A tryptophan stands out from a helix of the target, a DNA gyrase/topoisomerase IV subunit A-like protein from Nocardioides aurantiacus, with charged side chains nearby and a hydrophobic patch beyond. The binder is a 113-residue nanobody, numbered sequentially along its chain. All structures and binding changes here are computed, not measured.

Target: MAMASNDDGEQIWAKQERLTLLDALIAATSRRDEVFAVLSRSEDPERAVSELRQLLSIEEIPARAIVDLQLRRFTSGERQKLADMRAELLSELD

Starting nanobody: EVQLVESGGGVVQPGGSLRLSCVASRIDFSFTSYAWYRQTPGNQRDWLATISVSGRTRYADSVKGRFTVSRDNAKNTVYLQMNSLRPEDTALYYCRDYDSEYWGQGTLVTVSS

At the start, the binder's CDR2 loop gathers around that tryptophan, Trp13, and forms salt bridges to target Glu10 and Glu17. CDR1 places Phe31 on the hydrophobic patch, CDR3 reaches target Arg18, and framework Tyr37 hydrogen-bonds to target Asp7. Each variant mutates the working design, the best nanobody so far.

## Variant 1: positions 98 and 99

Tyr98 to Asp with Asp99 to Asn, in CDR3, is a clear winner for predicted binding. Asp98 gives up the tyrosine's packing on target Glu10, Gln11 and Ala14 and takes over the salt bridge to target Arg18, while Asn99 only grazes the surface. The acid may be better placed, but the pose also shifts and CDR2 contacts rearrange. This becomes the working design.

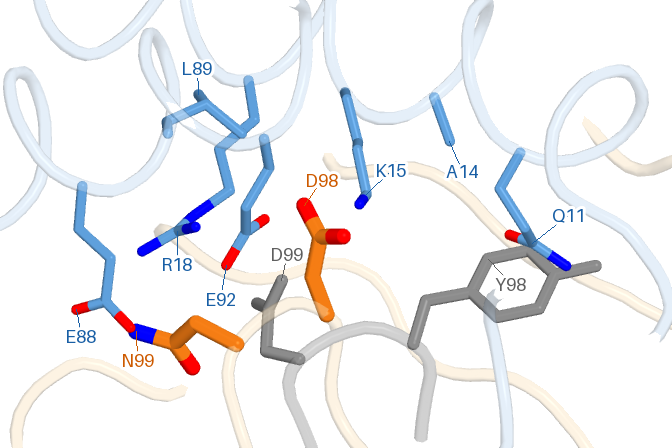
Tyr98 to Asp and Asp99 to Asn near target Gln11, Ala14 and Arg18, with old side chains gray, new ones orange and target residues blue. These views use one predicted model apiece and draw its polar contacts as dashes; the text follows the consensus of the predictions, so the two can differ.

## Variant 2: positions 56 and 101

Consider Arg56 to Tyr in CDR2 with Glu101 to Gly in CDR3. The pair badly hurts predicted binding, leaving no reliable placement of the nanobody. Arg56 lies on target Trp13 and pairs with Glu17, whereas Glu101 has no lasting contact, so the lost positive charge is the likelier cause.

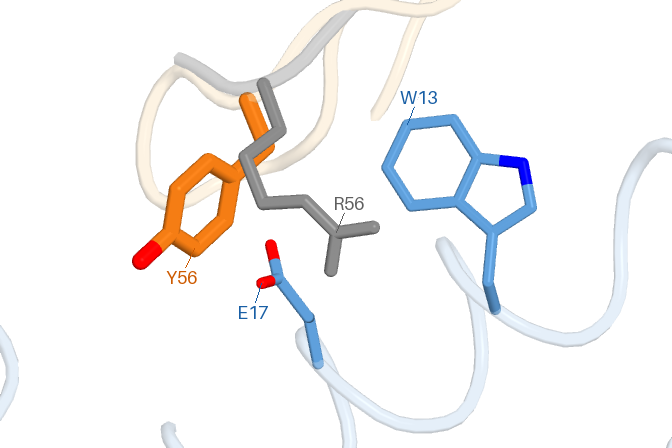
Arg56 to Tyr beside target Trp13 and Glu17.

## Variant 3: position 28

For Asp28 to Thr in CDR1, the computed verdict is a loss. Both side chains rest on target Met85, so the contacts leave the decline unexplained.

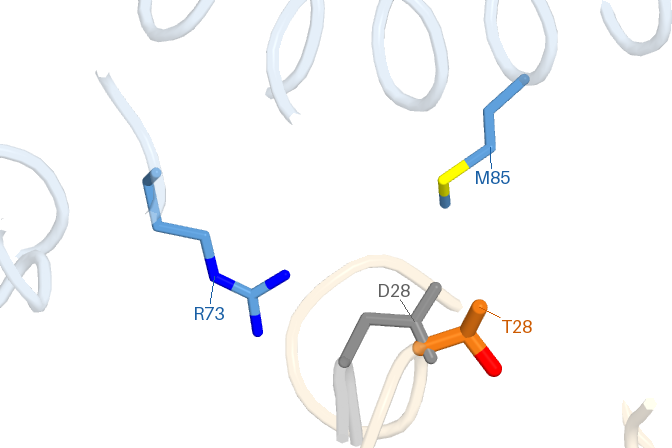
Asp28 to Thr beside target Arg73 and Met85.

## Variant 4: positions 27 and 53

Ile27 to Thr in CDR1 with Val53 to Leu in CDR2 is a large loss for predicted binding, and the pose becomes uncertain. Ile27 hydrogen-bonds to target Arg73 through the backbone, and Val53 sits against target Glu17, Arg18 and Leu21. A longer leucine may crowd that helix, though either mutation could be responsible.

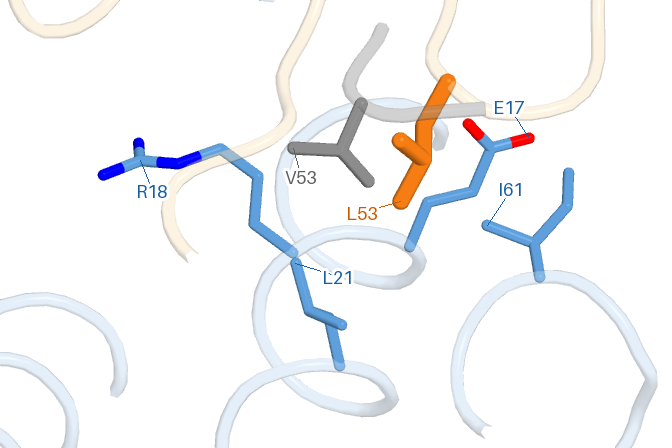
Val53 to Leu beside target Glu17, Arg18 and Leu21.

## Variant 5: positions 28 and 32

With Asp28 to Trp and Thr32 to Leu in CDR1, predicted binding is about the same. Trp28 spreads from target Met85 onto Arg73, Glu78, Lys81 and Leu82, and Leu32 settles against target Arg18. The binder's Phe31, however, loses its backbone hydrogen bond to Arg18, which may offset the added packing. The working design stays.

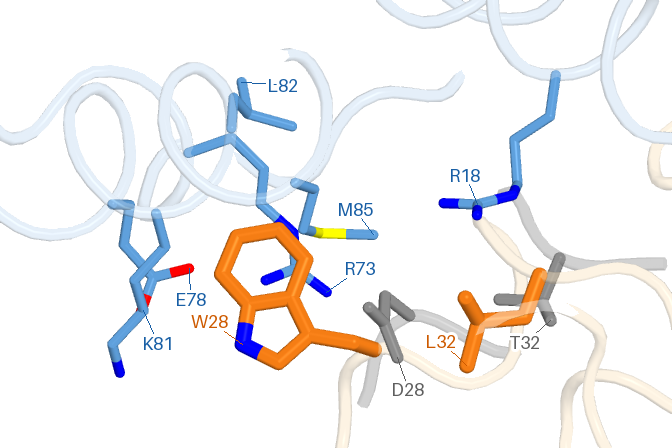
Asp28 to Trp and Thr32 to Leu near target Arg18, Leu82 and Met85.

## Variant 6: positions 27 and 56

Ile27 to Val with Arg56 to Ile strongly disfavors binding in the model. Ile56 still touches target Trp13 but cannot pair with Glu17. Val27 loses the backbone hydrogen bond to target Arg73, and the binder's Thr50 loses its bond to target Gln11. Hydrophobic contact alone seems a poor substitute for arginine, although the losses cannot be separated.

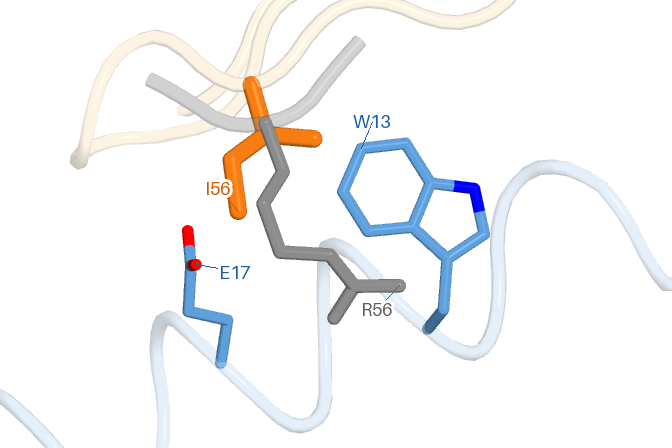
Arg56 to Ile beside target Trp13 and Glu17.

## Variant 7: positions 28 and 50

Asp28 to Gln with Thr50 to Ser is a heavy loser for predicted binding, with no dependable pose. Asp28 touches target Met85, while Thr50, in CDR2, hydrogen-bonds to target Gln11 and packs against it and Trp13. Serine keeps the hydroxyl but lacks a methyl group that may support this packing. Gln28 could also contribute.

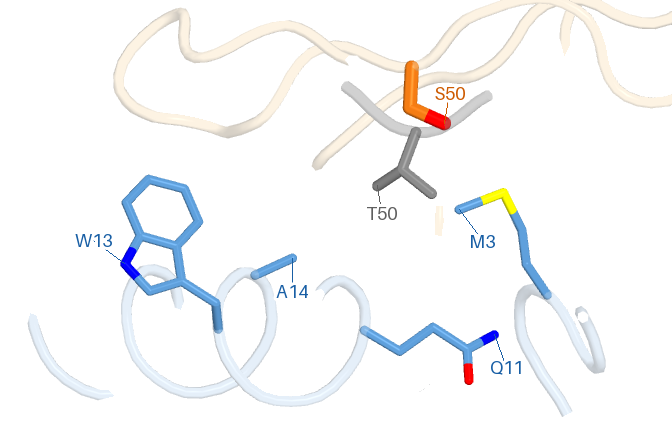
Thr50 to Ser among target Gln11, Trp13 and Ala14.

## Variant 8: positions 53 and 54

Take Val53 to Ala with Ser54 to Leu in CDR2. The pair helps predicted binding. Ala53 retains contact only with target Arg18, while Leu54 trades serine's hydrogen bond to target Glu17 for packing across Glu17, Thr20, Leu21, Ile61 and Pro62. The binder's Ser33 gains a hydrogen bond to the backbone of target Ala14, though Thr50 loses its bond to target Gln11. Moving the bulk along by one position appears to fit the surface better, and both mutations are carried forward.

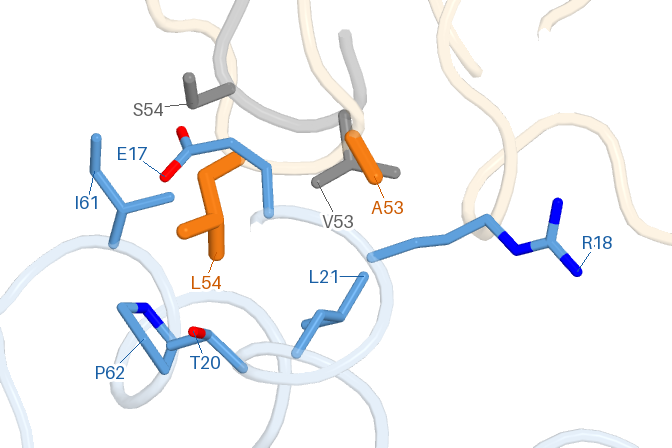
Val53 to Ala and Ser54 to Leu near target Glu17, Leu21, Ile61 and Pro62.

## Variant 9: positions 31 and 52

For Phe31 to Arg with Ser52 to Ala, the computed verdict is a severe loss, and no convincing complex emerges. Phe31 lies among target Leu25, Arg73, Leu82 and Met85, an unpromising setting for a positive charge. Alanine also removes the Ser52 hydroxyl that bonds to target Glu17. Either could be costly.

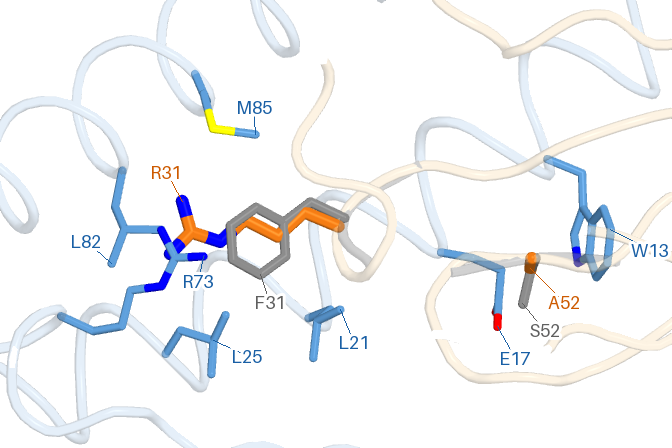
Phe31 to Arg and Ser52 to Ala near target Glu17, Leu25, Arg73 and Leu82.

## Variant 10: positions 98 and 99

Asp98 to Tyr with Asn99 to Asp, restoring the original CDR3, is roughly neutral for predicted binding. Tyr98 regains target Glu10, Gln11 and Ala14, and Asp99 resumes the bridge to target Arg18, though close to the like charge of Glu92. The earlier advantage of Asp98 and Asn99 thus seems to depend on context, since CDR2 has changed in between. They remain in the working design.

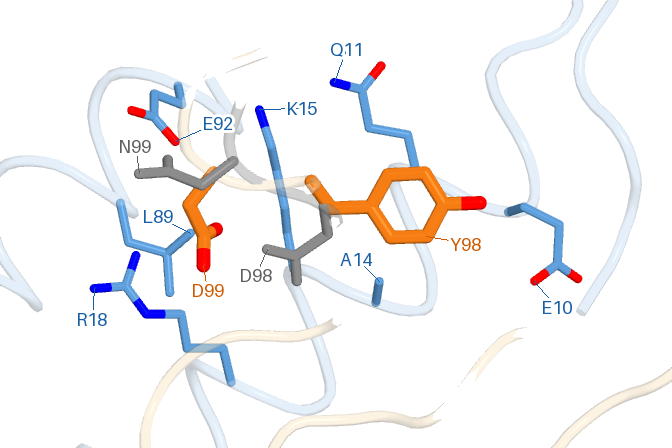
Asp98 to Tyr and Asn99 to Asp near target Glu10, Arg18 and Glu92.

## Variant 11: positions 32 and 53

With Thr32 to Asn and Ala53 to Ser, predicted binding is essentially preserved. Asn32 only brushes target Arg18, as threonine does, and Ser53 packs there like alanine. Position 53 apparently tolerates a small polar group, but neither mutation is kept.

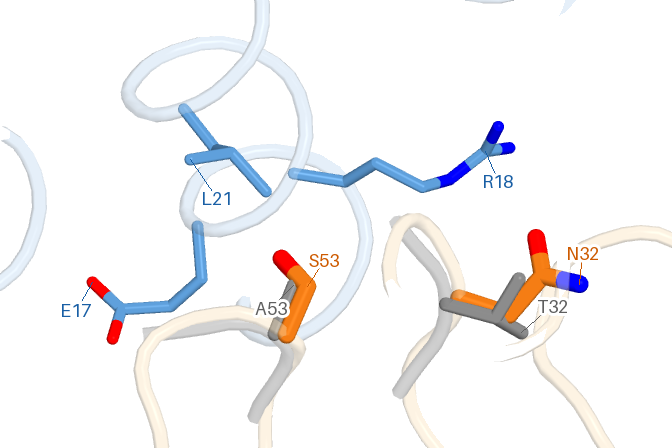
Thr32 to Asn and Ala53 to Ser beside target Glu17, Arg18 and Leu21.

## Variant 12: positions 32 and 53

Thr32 to Ser with Ala53 to Leu strongly disfavors modelled binding, and no trustworthy pose remains. Ala53 sits against target Arg18, which Thr32 hardly reaches. Leu53 again accompanies an uncertain complex, consistent with crowding, although Ser32 may share the blame.

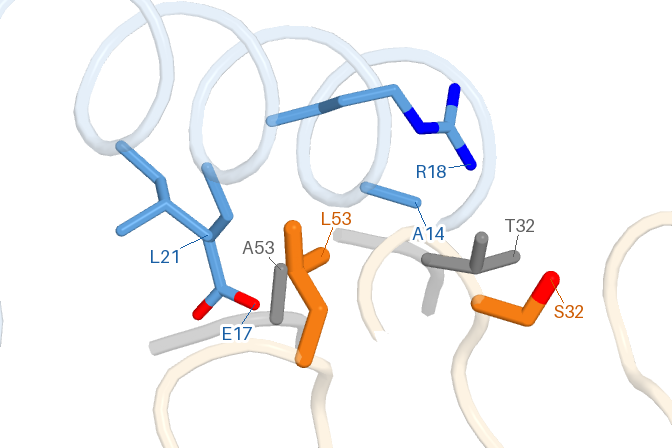
Thr32 to Ser and Ala53 to Leu beside target Ala14, Glu17 and Arg18.

## Variant 13: positions 32 and 58

Thr32 to Ser with Arg58 to Asn is a decided loser for predicted binding, with the placement unresolved. Arg58, in CDR2, packs on target Trp13 and pairs with Glu10, and asparagine lacks both the reach and the charge. Yet Ser32 also appears in the preceding variant, so its role stays open despite threonine's slight contact.

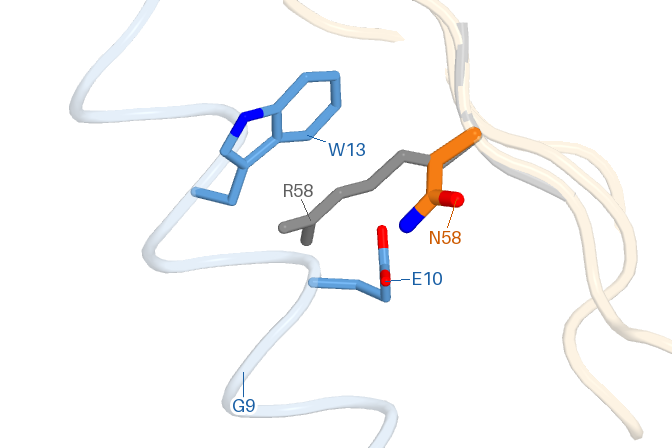
Arg58 to Asn, laid onto the earlier design's pose, beside target Glu10 and Trp13.

## Variant 14: positions 31 and 54

Consider Phe31 to Tyr with Leu54 to Phe. Together they hurt predicted binding greatly. Tyr31 keeps the hydrophobic patch, adds target Leu21, and gains a hydrogen bond to target Arg73 and a backbone one to Arg18. Phe54, however, loses Leu21, and the binder's Ser33 and Tyr37 lose their bonds to target Ala14 and Asp7. The bulkier rings may unseat the wider interface.

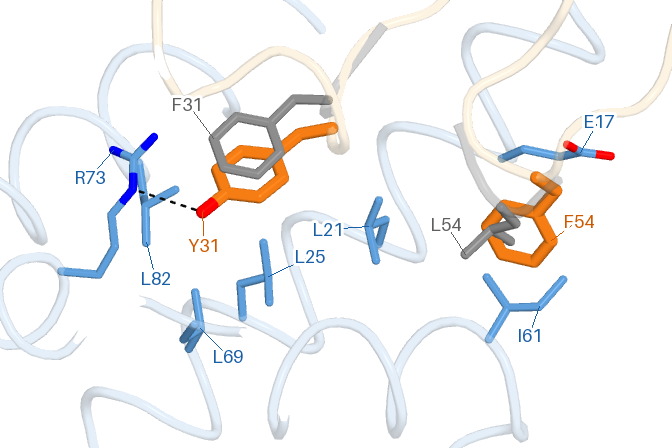
Phe31 to Tyr and Leu54 to Phe near target Leu21, Ile61 and Arg73.

## Variant 15: positions 27 and 31

For Ile27 to Glu with Phe31 to Trp, the computed verdict is a gain. Where isoleucine now scarcely touches target Arg73, Glu27 forms salt bridges to both Arg72 and Arg73. Trp31 keeps phenylalanine's contacts and extends to target Leu21 and Leu69, while the binder's Leu54 slips off target Ile61. Charge pairing and fuller hydrophobic coverage may both help, and both mutations join the working design.

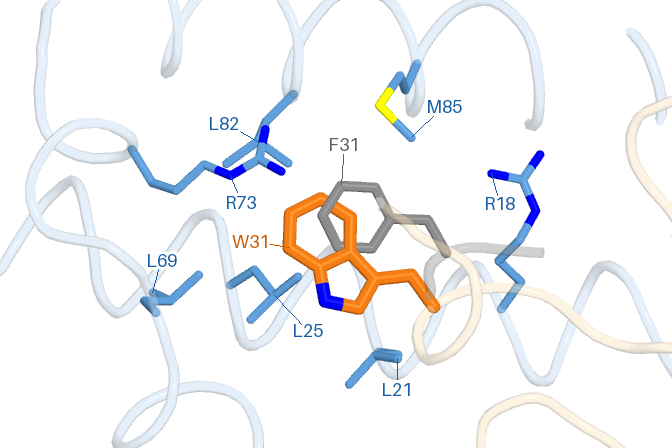
Phe31 to Trp among target Leu21, Leu25, Leu69 and Leu82.

## Variant 16: position 50

Thr50 to Trp is a major loss for predicted binding, and the nanobody finds no settled position. Threonine already lies against target Trp13, so a large indole ring probably has no room.

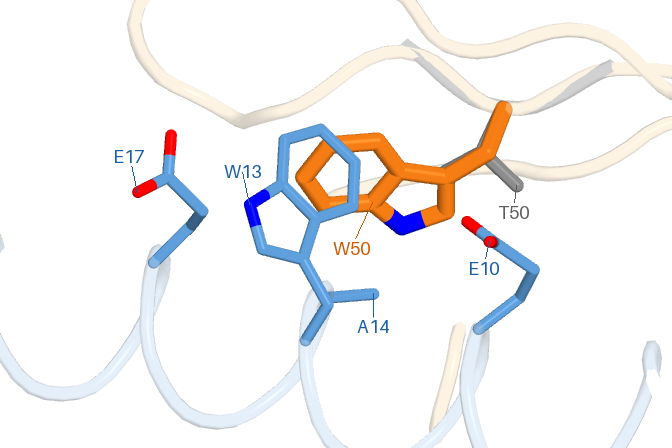
Thr50 to Trp, laid onto the earlier design's pose, beside target Glu10, Trp13 and Ala14.

## Variant 17: positions 58 and 98

With Arg58 to Met and Asp98 to Trp, predicted binding is sharply diminished. Met58 still packs on target Glu10 and Trp13 and reaches Met3, but forms no salt bridge. Trp98 abandons target Lys15 and Arg18 and only skims Glu10. The pose shifts, and the binder's Ser33 loses its hydrogen bond. Removing both charge pairs plausibly outweighs any new packing.

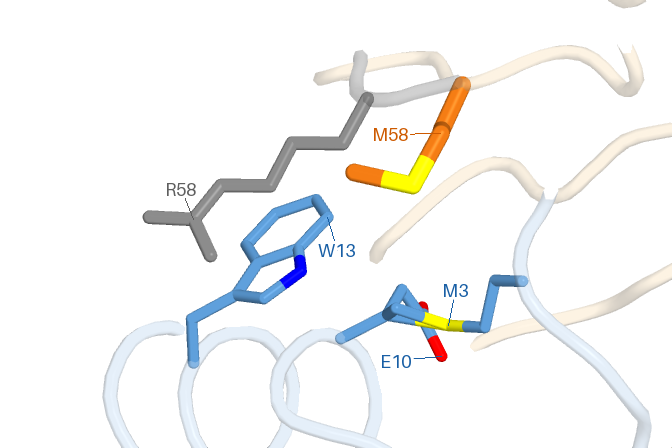
Arg58 to Met beside target Met3, Glu10 and Trp13.

## Variant 18: position 55

Gly55 to Met in CDR2 favors binding in the model. Glycine hardly touches target Ile61, whereas methionine packs against it. The flexible nonpolar chain appears to cover the surface that the binder's Leu54 has vacated, and it is carried forward.

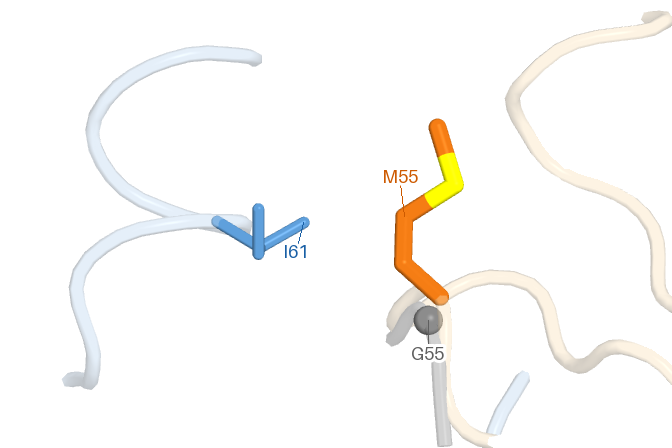
Gly55 to Met beside target Ile61.

## Variant 19: positions 54 and 57

Leu54 to Arg with Thr57 to Leu, in CDR2, is a loser for predicted binding. Arg54 forms a salt bridge to target Glu17 and keeps Thr20, but gives up Leu21 and Pro62. Leu57 loses threonine's faint touch on target Trp13. Because the binder's Arg56 already pairs with Glu17, another cation may not repay the lost hydrophobic packing.

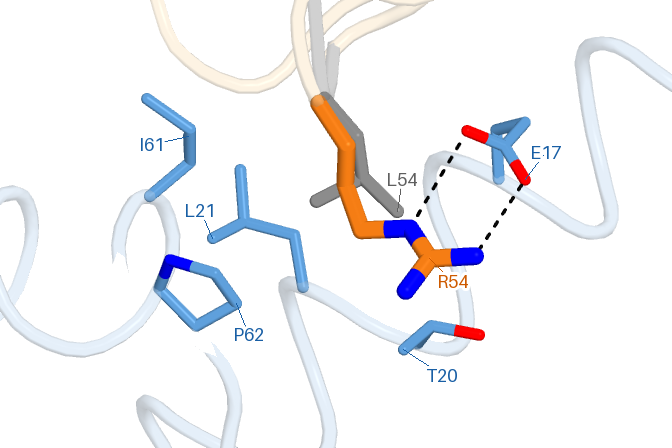
Leu54 to Arg among target Glu17, Thr20, Leu21 and Pro62.

## What the predictions favor

The best design is variant 18, carrying Glu27, Trp31, Ala53, Leu54, Met55, Asp98 and Asn99. Its interface is confidently modelled, and its predicted binding is far better than that of the starting nanobody.

Final nanobody: EVQLVESGGGVVQPGGSLRLSCVASREDFSWTSYAWYRQTPGNQRDWLATISALMRTRYADSVKGRFTVSRDNAKNTVYLQMNSLRPEDTALYYCRDDNSEYWGQGTLVTVSS

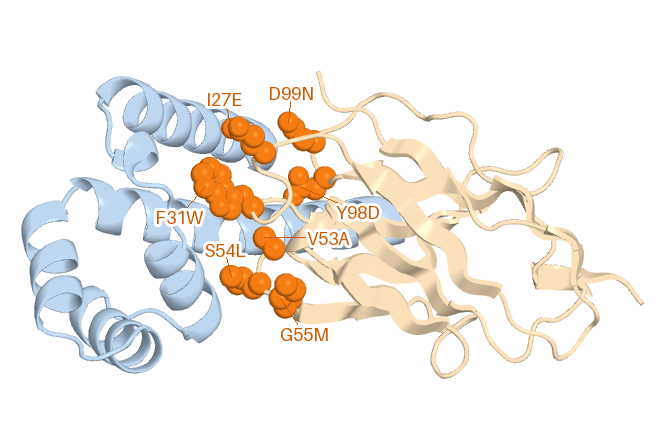
The final complex, with the target pale blue, the binder pale orange and side chains that differ from the start as orange spheres.

Around target Trp13, the predictions favor a compact Thr50, a Ser52 hydroxyl for target Glu17, and arginines at binder positions 56 and 58 that flank the ring while pairing with target Glu17 and Glu10. Acids suit the target's arginines: one at binder position 27 for Arg72 and Arg73, and one at 98 or 99 for Arg18. The binder's Ser33 and Tyr37 add hydrogen bonds to target Ala14 and Asp7.

The nonpolar surfaces favor tryptophan at binder position 31 for the leucine-rich patch, leucine at 54 for target Leu21 and Pro62, and methionine at 55 for target Ile61, with a small residue at 53. The predictions discourage bulk at 50 or 53, arginine at 31 or 54, and loss of the charge at 56 or 58. Of these preferences, only those at 50 and 55 rest on single mutations, and the others are inferred from paired changes and modelled contacts.